# Design review: a nanobody against a SnoaL-like domain-containing protein

Target, a SnoaL-like domain-containing protein from Pseudomonadota: MTDQAFEQLLLRFTAAAEAGDGQAFAACFTPDGIYHDYIYGDHQGHADIAHMLVNLFRRDAGPDYRWEMRDPVCNGRIGYAWSLSSFTSQVPEFAGRSVVIDGMSRFGLRDGLICDYSESVNGGVAMAQLGVAAPRIEKVLQRWAKQLRERPAVQAYLQRPKGRWPGPAQ

Starting nanobody, numbered sequentially along the chain: QVQLQESGGGLVQAGGSLRLSCAGSGRTSSIPTMAWFRQAPGKEREFVSSINWRTSITVYRDSVKGRFTIARDNAANAVYLQMNSLKPEDTAVYYCAAYISIFGRRYWGQGTQVTVSS

Folding the sequences together gives this model.
Amino acid sequence: MTDQAFEQLLLRFTAAAEAGDGQAFAACFTPDGIYHDYIYGDHQGHADIAHMLVNLFRRDAGPDYRWEMRDPVCNGRIGYAWSLSSFTSQVPEFAGRSVVIDGMSRFGLRDGLICDYSESVNGGVAMAQLGVAAPRIEKVLQRWAKQLRERPAVQAYLQRPKGRWPGPAQ
Amino acid sequence: QVQLQESGGGLVQAGGSLRLSCAGSGRTSSIPTMAWFRQAPGKEREFVSSINWRTSITVYRDSVKGRFTIARDNAANAVYLQMNSLKPEDTAVYYCAAYISIFGRRYWGQGTQVTVSS
């Protein structure tokens, strides 16, 4: 996949999310593709991914949701972009609060589509903008830290043999 | 805590119907999104249908559209899955799931067996 093709895929991806179009959003994924979300969990396959967008994400983020992927780069199998999104909360507890979130999105790519989506986002910054109390922010972040440690790639990393770290090149 | 209990499973002949129910107990003041998943022997658990409790917006797996209907019953505080025109490939354990809050986890029921004989 070229950088230009990856950019076009990401334009379709974010446009579908802004429109709340679950079928168009899921179509950006391979049939077995998986969306990993810290808040809503893992969603695999087109119907589950459409469900996540329509009945979870758009339930909470509402009709004013905006999402951009900036500076997209890929090597054909893996892509990254700077993610910038905003919404006016529809969560009853935090209704009407304005939120801006940034982070980095990682894209596993296969057959010109996304096979594995994950993100590193500034969730604490989002929760502060929502007005979430500090003890609750800490509890949520502790849960996300646990989820991070449970990811198979992170478990493999944590189990690497003890030894000398080779250091950065130079 | 939220606990979910499925009911309504059983043995049915192809072409028949079943109605699954999922009742929630515990803290239910934050009306959730509810979903049905299923798992056939030797296969991964797969999404079947979901409903947003507040807006009634629904999502269906393509292979069940037109045959299955998800609906809520506000009086019973329950969600149903009406399954019509059942096929042997619908044979699975059916699980209810609830998405209670944006910071909560997904809750699962224990499952109910649906068996469709030819």

All structures and binding changes described here were predicted by computation, not observed in experiments.

## CDR2 and the CDR3 tip

Once R54A was introduced in round 1, the nanobody became a tighter predicted binder, and the edit was kept. Its CDR2 Arg54 had only grazed target Arg59, and alanine made no lasting contact. Removing a positive charge near another probably helped, even though binder Tyr99 lost its hydrogen bond to target His51.

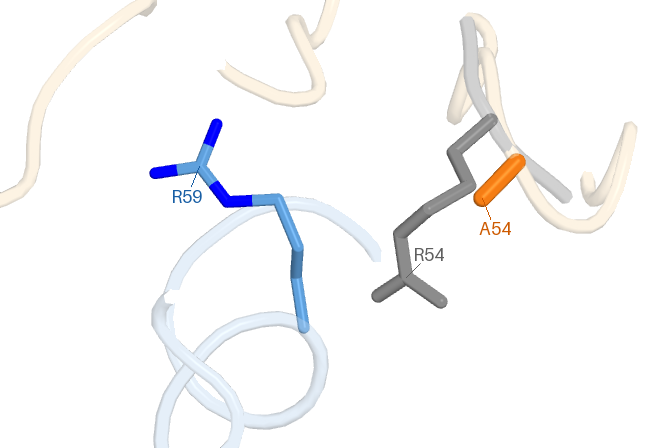
R54A beside target Arg59, with the old side chain gray, the new one orange and the target blue. Each close-up shows one of several predicted models, with close polar atoms joined by dashes; the text goes by what most predictions agree on, which may be fewer bonds.

In round 2, I57T+I102M+R105G appeared to leave predicted affinity higher, and this became the working design. Binder Ile102 had rested against target Asp60 and Val91; the longer, flexible methionine also reached Ile39 and Phe87. Binder Thr57 kept the backbone hydrogen bond to target Asn55, and position 105 made no stable contact either way. Added hydrophobic packing was the likeliest cause, though no edit was isolated.

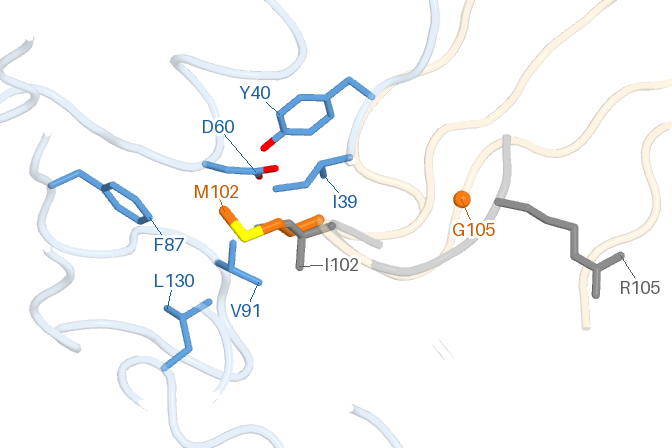
I102M and R105G, with target Ile39, Asp60, Phe87 and Val91.

Next to the working design, round 3's P32E+T58N+M102I variant was predicted to bind far worse and was dropped. Binder Pro32 had lain against target Arg59, whereas glutamate put a negative charge near target Asp60. Isoleucine at 102 lost contact with target Asp60 and Phe87, while position 58 still only brushed target Asn55. Repulsion and lost packing may both have contributed.

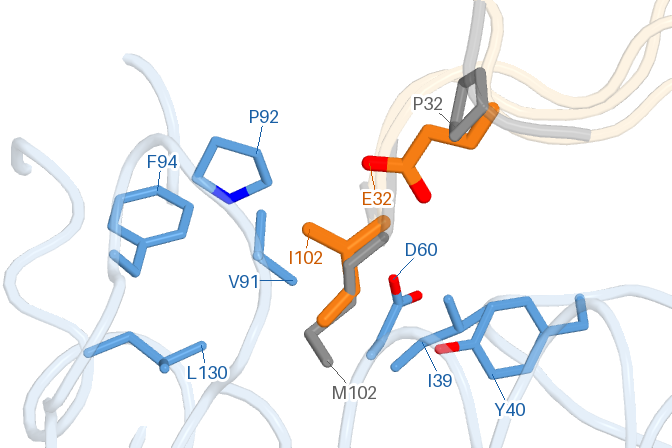
M102I and P32E, with target Ile39, Asp60 and Val91.

With T58S+V59A+R106Y in round 4, the nanobody became a far weaker binder in the prediction, and the edits were discarded. Binder Val59 had covered target His51 and Val54, while Thr58 had skimmed target Asn55, and Arg106 target Asp42 and His43. Alanine may have given up useful packing, but the variant could not be placed reliably, so its contacts were unknown.

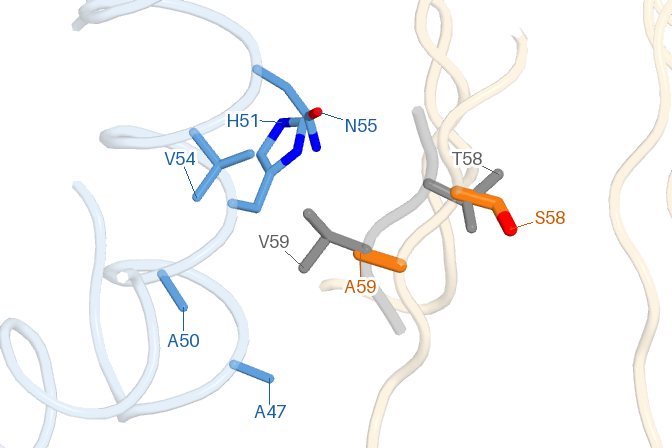
V59A and T58S, near target His51, Val54 and Asn55.

## CDR1 and the helix around target Arg59

In round 5, S30G+P32G+S56L seemed to leave modelled affinity about where it was, so the working design stood. Binder positions 30 and 56 had no stable contact before or after. Glycine at 32 reduced proline's packing against target Arg59 to a light touch, suggesting that this contact contributed little.

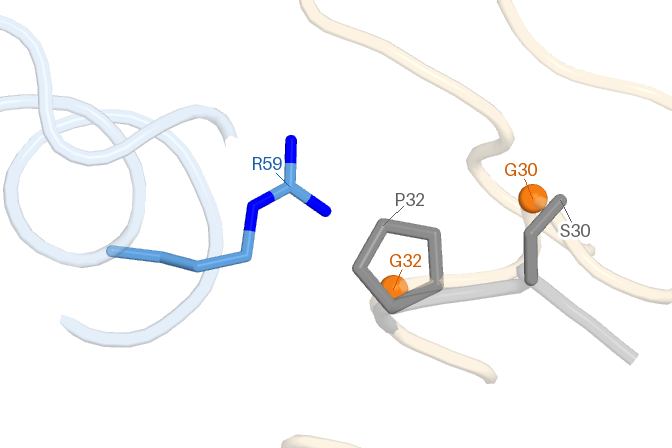
P32G and S30G, with target Arg59.

Compared with the working design, the S29G variant of round 6 was predicted to bind about equally well and was not adopted. Neither serine nor glycine engaged the target from this CDR1 position.

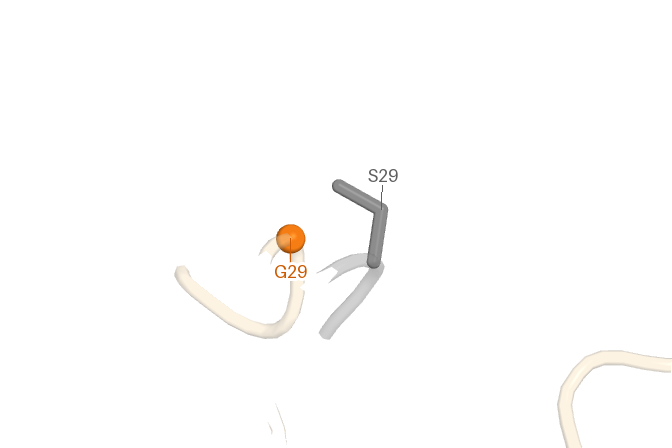
S29G, with no target residue close enough to draw.

Once T33Q+T58D+R106Y went in for round 7, the nanobody became a far weaker predicted binder, and the set was rejected. Binder Thr33 had nestled against target Asn55 and Leu56, hydrogen bonding to Arg59 and the Asn55 backbone. Positions 58 and 106 had made only glancing contacts. Glutamine may have been too long for threonine's place, but no dependable complex emerged, and both other positions had also changed in round 4.

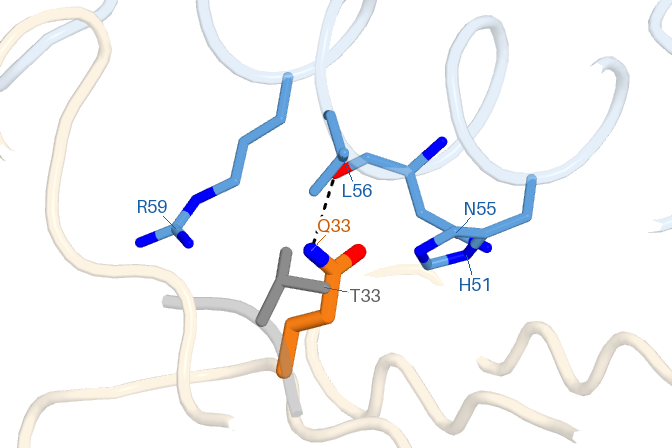
T33Q among target His51, Asn55, Leu56 and Arg59.

Round 8's P32R+S50Q+F103Q appeared to leave computed affinity far lower and was set aside. Binder Ser50 had hydrogen bonded to target His51 and Asn55, and binder Phe103 had sat among target Ile39, Phe94, Met127, Leu130 and Val132. Glutamine could have crowded the first site and been too polar for the second, while arginine at 32 could have repelled target Arg59. With no trustworthy placement of the variant, these remained inferences.

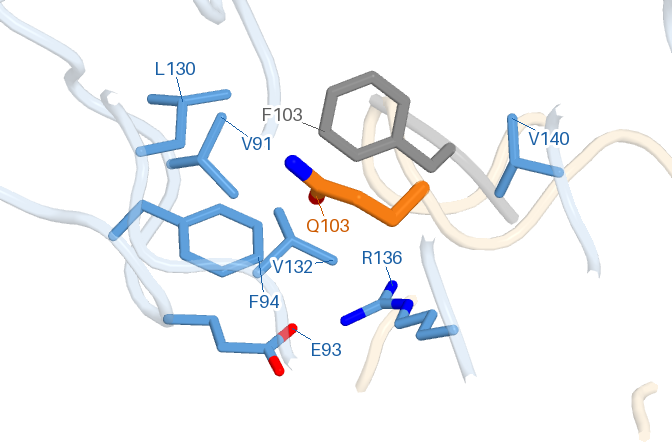
F103Q, laid onto the earlier design's pose, near target Phe94, Leu130 and Val132.

Beside the working design, round 9's P32G variant was expected to bind about equally well, and proline stayed. Contact with target Arg59 again became marginal. Tested alone, the edit suggested that losing proline was not in itself the problem in rounds 3 and 8.

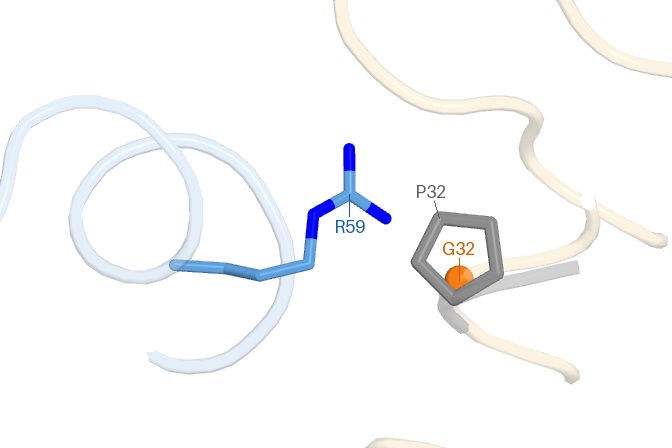
P32G beside target Arg59.

## CDR2 opposite target His51 and Asn55

With S50H+T57Y+V59L in round 10, the nanobody became a far weaker modelled binder, and nothing was kept. Binder Ser50, Thr57 and Val59 had together met the target helix at His51, Val54 and Asn55. Every replacement was larger, so crowding was plausible, although the variant's position on the target was too uncertain to show it.

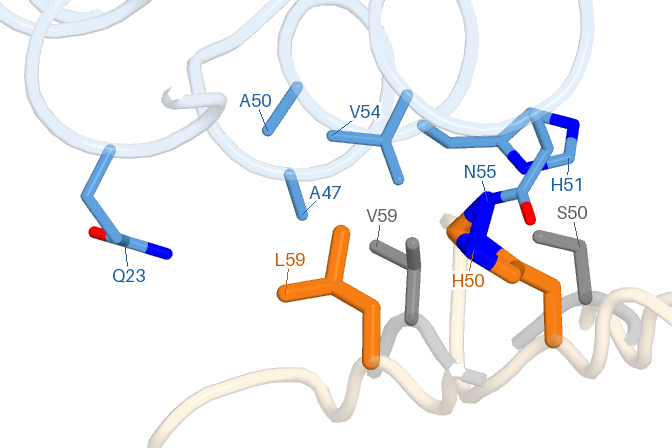
V59L and S50H, with target Ala50, His51, Val54 and Asn55.

In round 11, S50Q+F103Y+R106Y seemed to leave predicted affinity far lower and was discarded. No reliable arrangement was found. Glutamine may have disrupted Ser50's hydrogen bonds to the target helix, and tyrosine at 103 would have brought a hydroxyl into hydrophobic surroundings. R106Y had now featured in three large losses, so it remained suspect despite arginine's slight contacts.

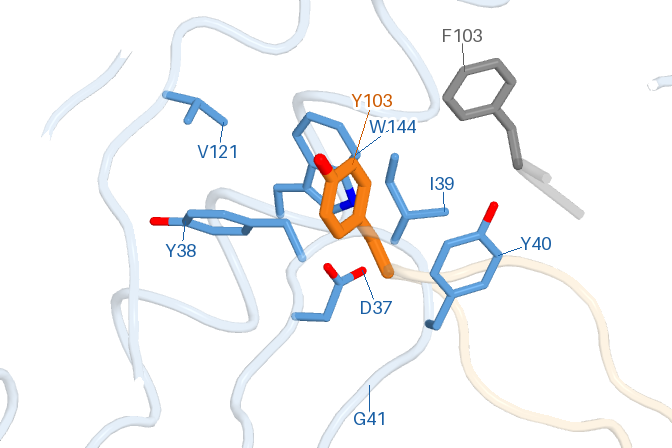
F103Y, laid onto the earlier design's pose, near target Ile39, Tyr40 and Trp144.

Against the working design, round 12's N52D+A54S+S101G variant was predicted to bind worse and was dropped. Binder Asp52 lay more closely against target Asn55 and Arg59 than asparagine had, and position 54 stayed uninvolved. Glycine at 101 still grazed target Arg59 but no longer Arg136. The contacts did not explain the loss.

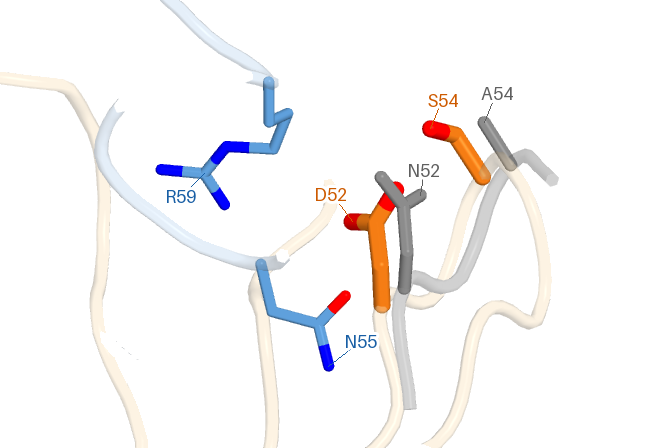
N52D and A54S, with target Asn55 and Arg59.

## CDR3, from target Arg59 to the hydrophobic patch

Once S29G+I100F+S101Y was introduced in round 13, the nanobody became a tighter predicted binder, and all three edits entered the working design. Where Ser101 had only brushed the target, tyrosine lay against target Arg59, Val91 and Pro92. Previously disengaged position 100 gained a backbone hydrogen bond to target Arg59, and binder Met102 gained one to target Asp60. Since S29G alone had been neutral, the CDR3 pair probably mattered, perhaps by adding aromatic packing and seating the loop better.

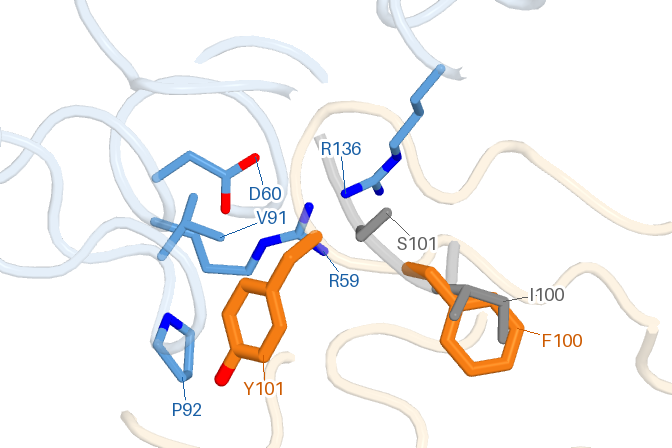
S101Y and I100F, with target Arg59, Asp60, Val91 and Pro92.

In round 14, F103E appeared to leave computed affinity lower, and phenylalanine stayed. Its ring had contacted target Ile39, Phe94, Met127, Leu130, Val140 and Trp144, and its backbone had hydrogen bonded to Arg143. Glutamate traded these for a salt bridge with target Arg136. Binder Tyr101 gained contact with target Asp60, while binder Met102 shifted from target Ile39 and Phe87 to Phe94 and Met127 and lost its backbone bond. The ion pair apparently could not repay the lost hydrophobic burial.

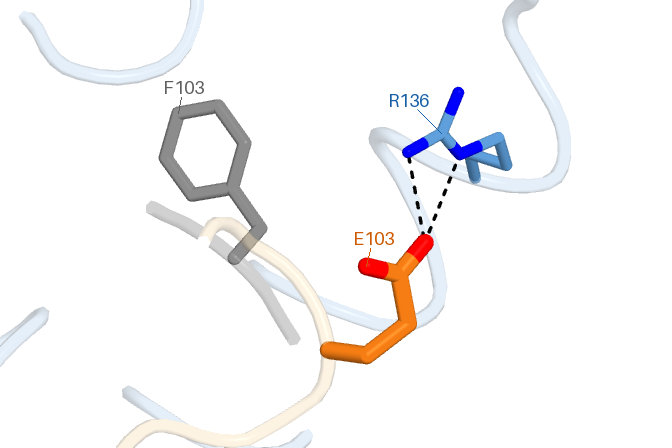
F103E with target Arg136, the old binder laid onto the new pose.

Next to the working design, round 15's S50D+Y99G+Y101K variant was predicted to bind far worse and was rejected. Binder Tyr99 had leaned on target His51 and Leu56, which glycine had no side chain to do. Lysine at 101 would have replaced a ring with a positive charge near target Arg59, and aspartate would have put a charge in binder Ser50's hydrogen-bonding site. Any of these could have hurt; the complex was too uncertain to interpret.

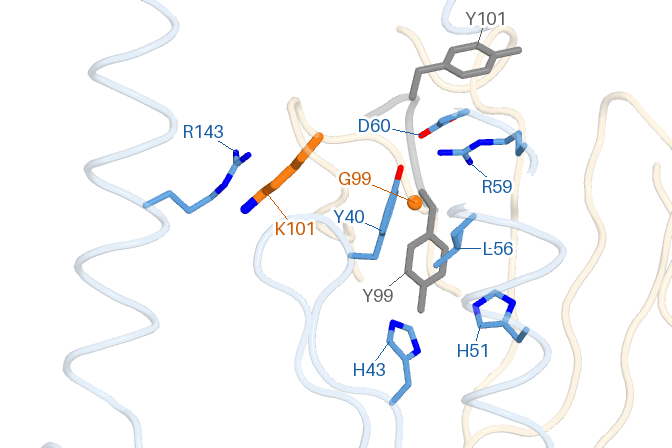
Y99G and Y101K, laid onto the earlier design's pose, near target His51, Leu56 and Arg59.

With P32G+T55S+F100G in round 16, the nanobody became neither a tighter nor a weaker predicted binder, so the working design stood. Binder Gly100 kept the backbone bond to target Arg59, suggesting that the ring was dispensable. Position 32 loosened from that arginine, and 55 stayed out of contact. Binder Tyr99 exchanged its backbone bond to target Arg59 for a hydrogen bond to His51, while binder Val59 and Met102 picked up target Ala50 and Leu130, respectively, possibly in compensation.

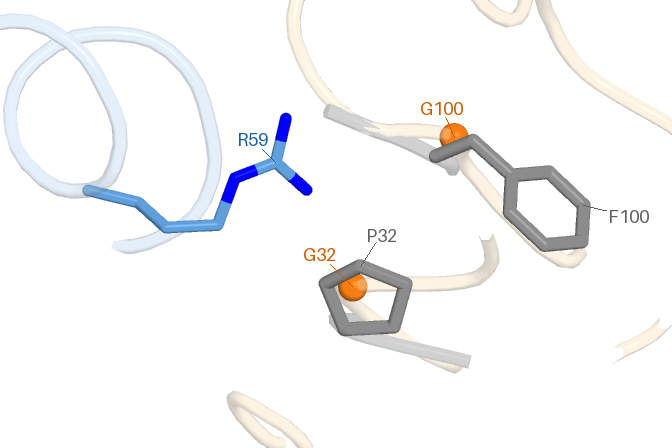
F100G and P32G, with target Arg59.

In round 17, Y99F seemed to leave predicted affinity essentially unchanged and was not adopted. Phenylalanine preserved the packing against target His51 and Leu56 and the backbone bond to Arg59, although binder Met102 lost touch with target Ile39. The hydroxyl appeared unnecessary.

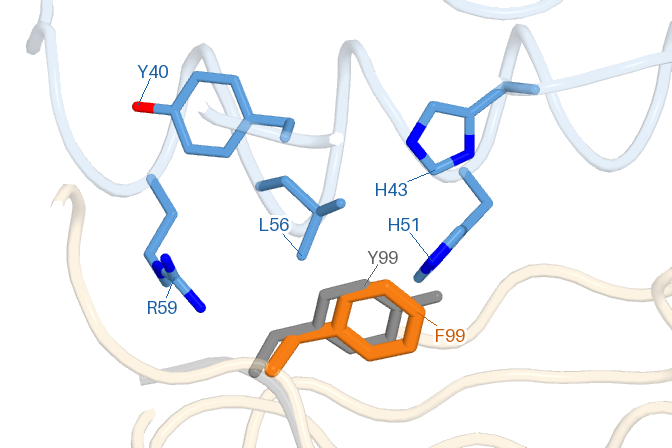
Y99F among target His51, Leu56 and Arg59.

## The whole interface

The best design came from round 13 and carried S29G+R54A+I57T+I100F+S101Y+I102M+R105G. It was predicted to bind far better than the starting nanobody, with a confidently modelled interface.

Final sequence: QVQLQESGGGLVQAGGSLRLSCAGSGRTGSIPTMAWFRQAPGKEREFVSSINWATSTTVYRDSVKGRFTIARDNAANAVYLQMNSLKPEDTAVYYCAAYFYMFGGRYWGQGTQVTVSS

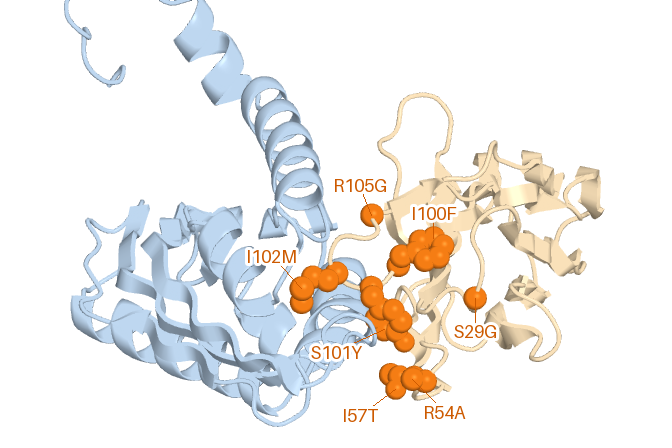
The final complex, with the target pale blue, the binder pale orange and side chains changed from the start as orange spheres.

The predictions favored a CDR3 tip that covered the target's hydrophobic patch: an aromatic residue at 101 against target Arg59, Val91 and Pro92, flexible methionine at 102, and phenylalanine at 103. Only the last preference was tested alone. Position 99 accepted either tyrosine or phenylalanine, and position 100 appeared to work through its backbone.

Along the target helix, the favored designs kept small, hydrogen-bonding Thr33 and Ser50, compact Val59 and a backbone bond from position 57. Framework Phe37 and Phe47 lay around target Asp48 and were never varied. Binder positions 29, 30, 55 and 56 tolerated the changes tried, and 32 accepted glycine.

The predictions argued against arginine at 54 and glutamate at 103. More tentatively, because those edits came in groups, they disfavored bulk or charge at 50, a longer side chain at 33, resizing Val59, removing the ring at 99, charge at 32 or 101, replacing Thr58, and tyrosine at 106.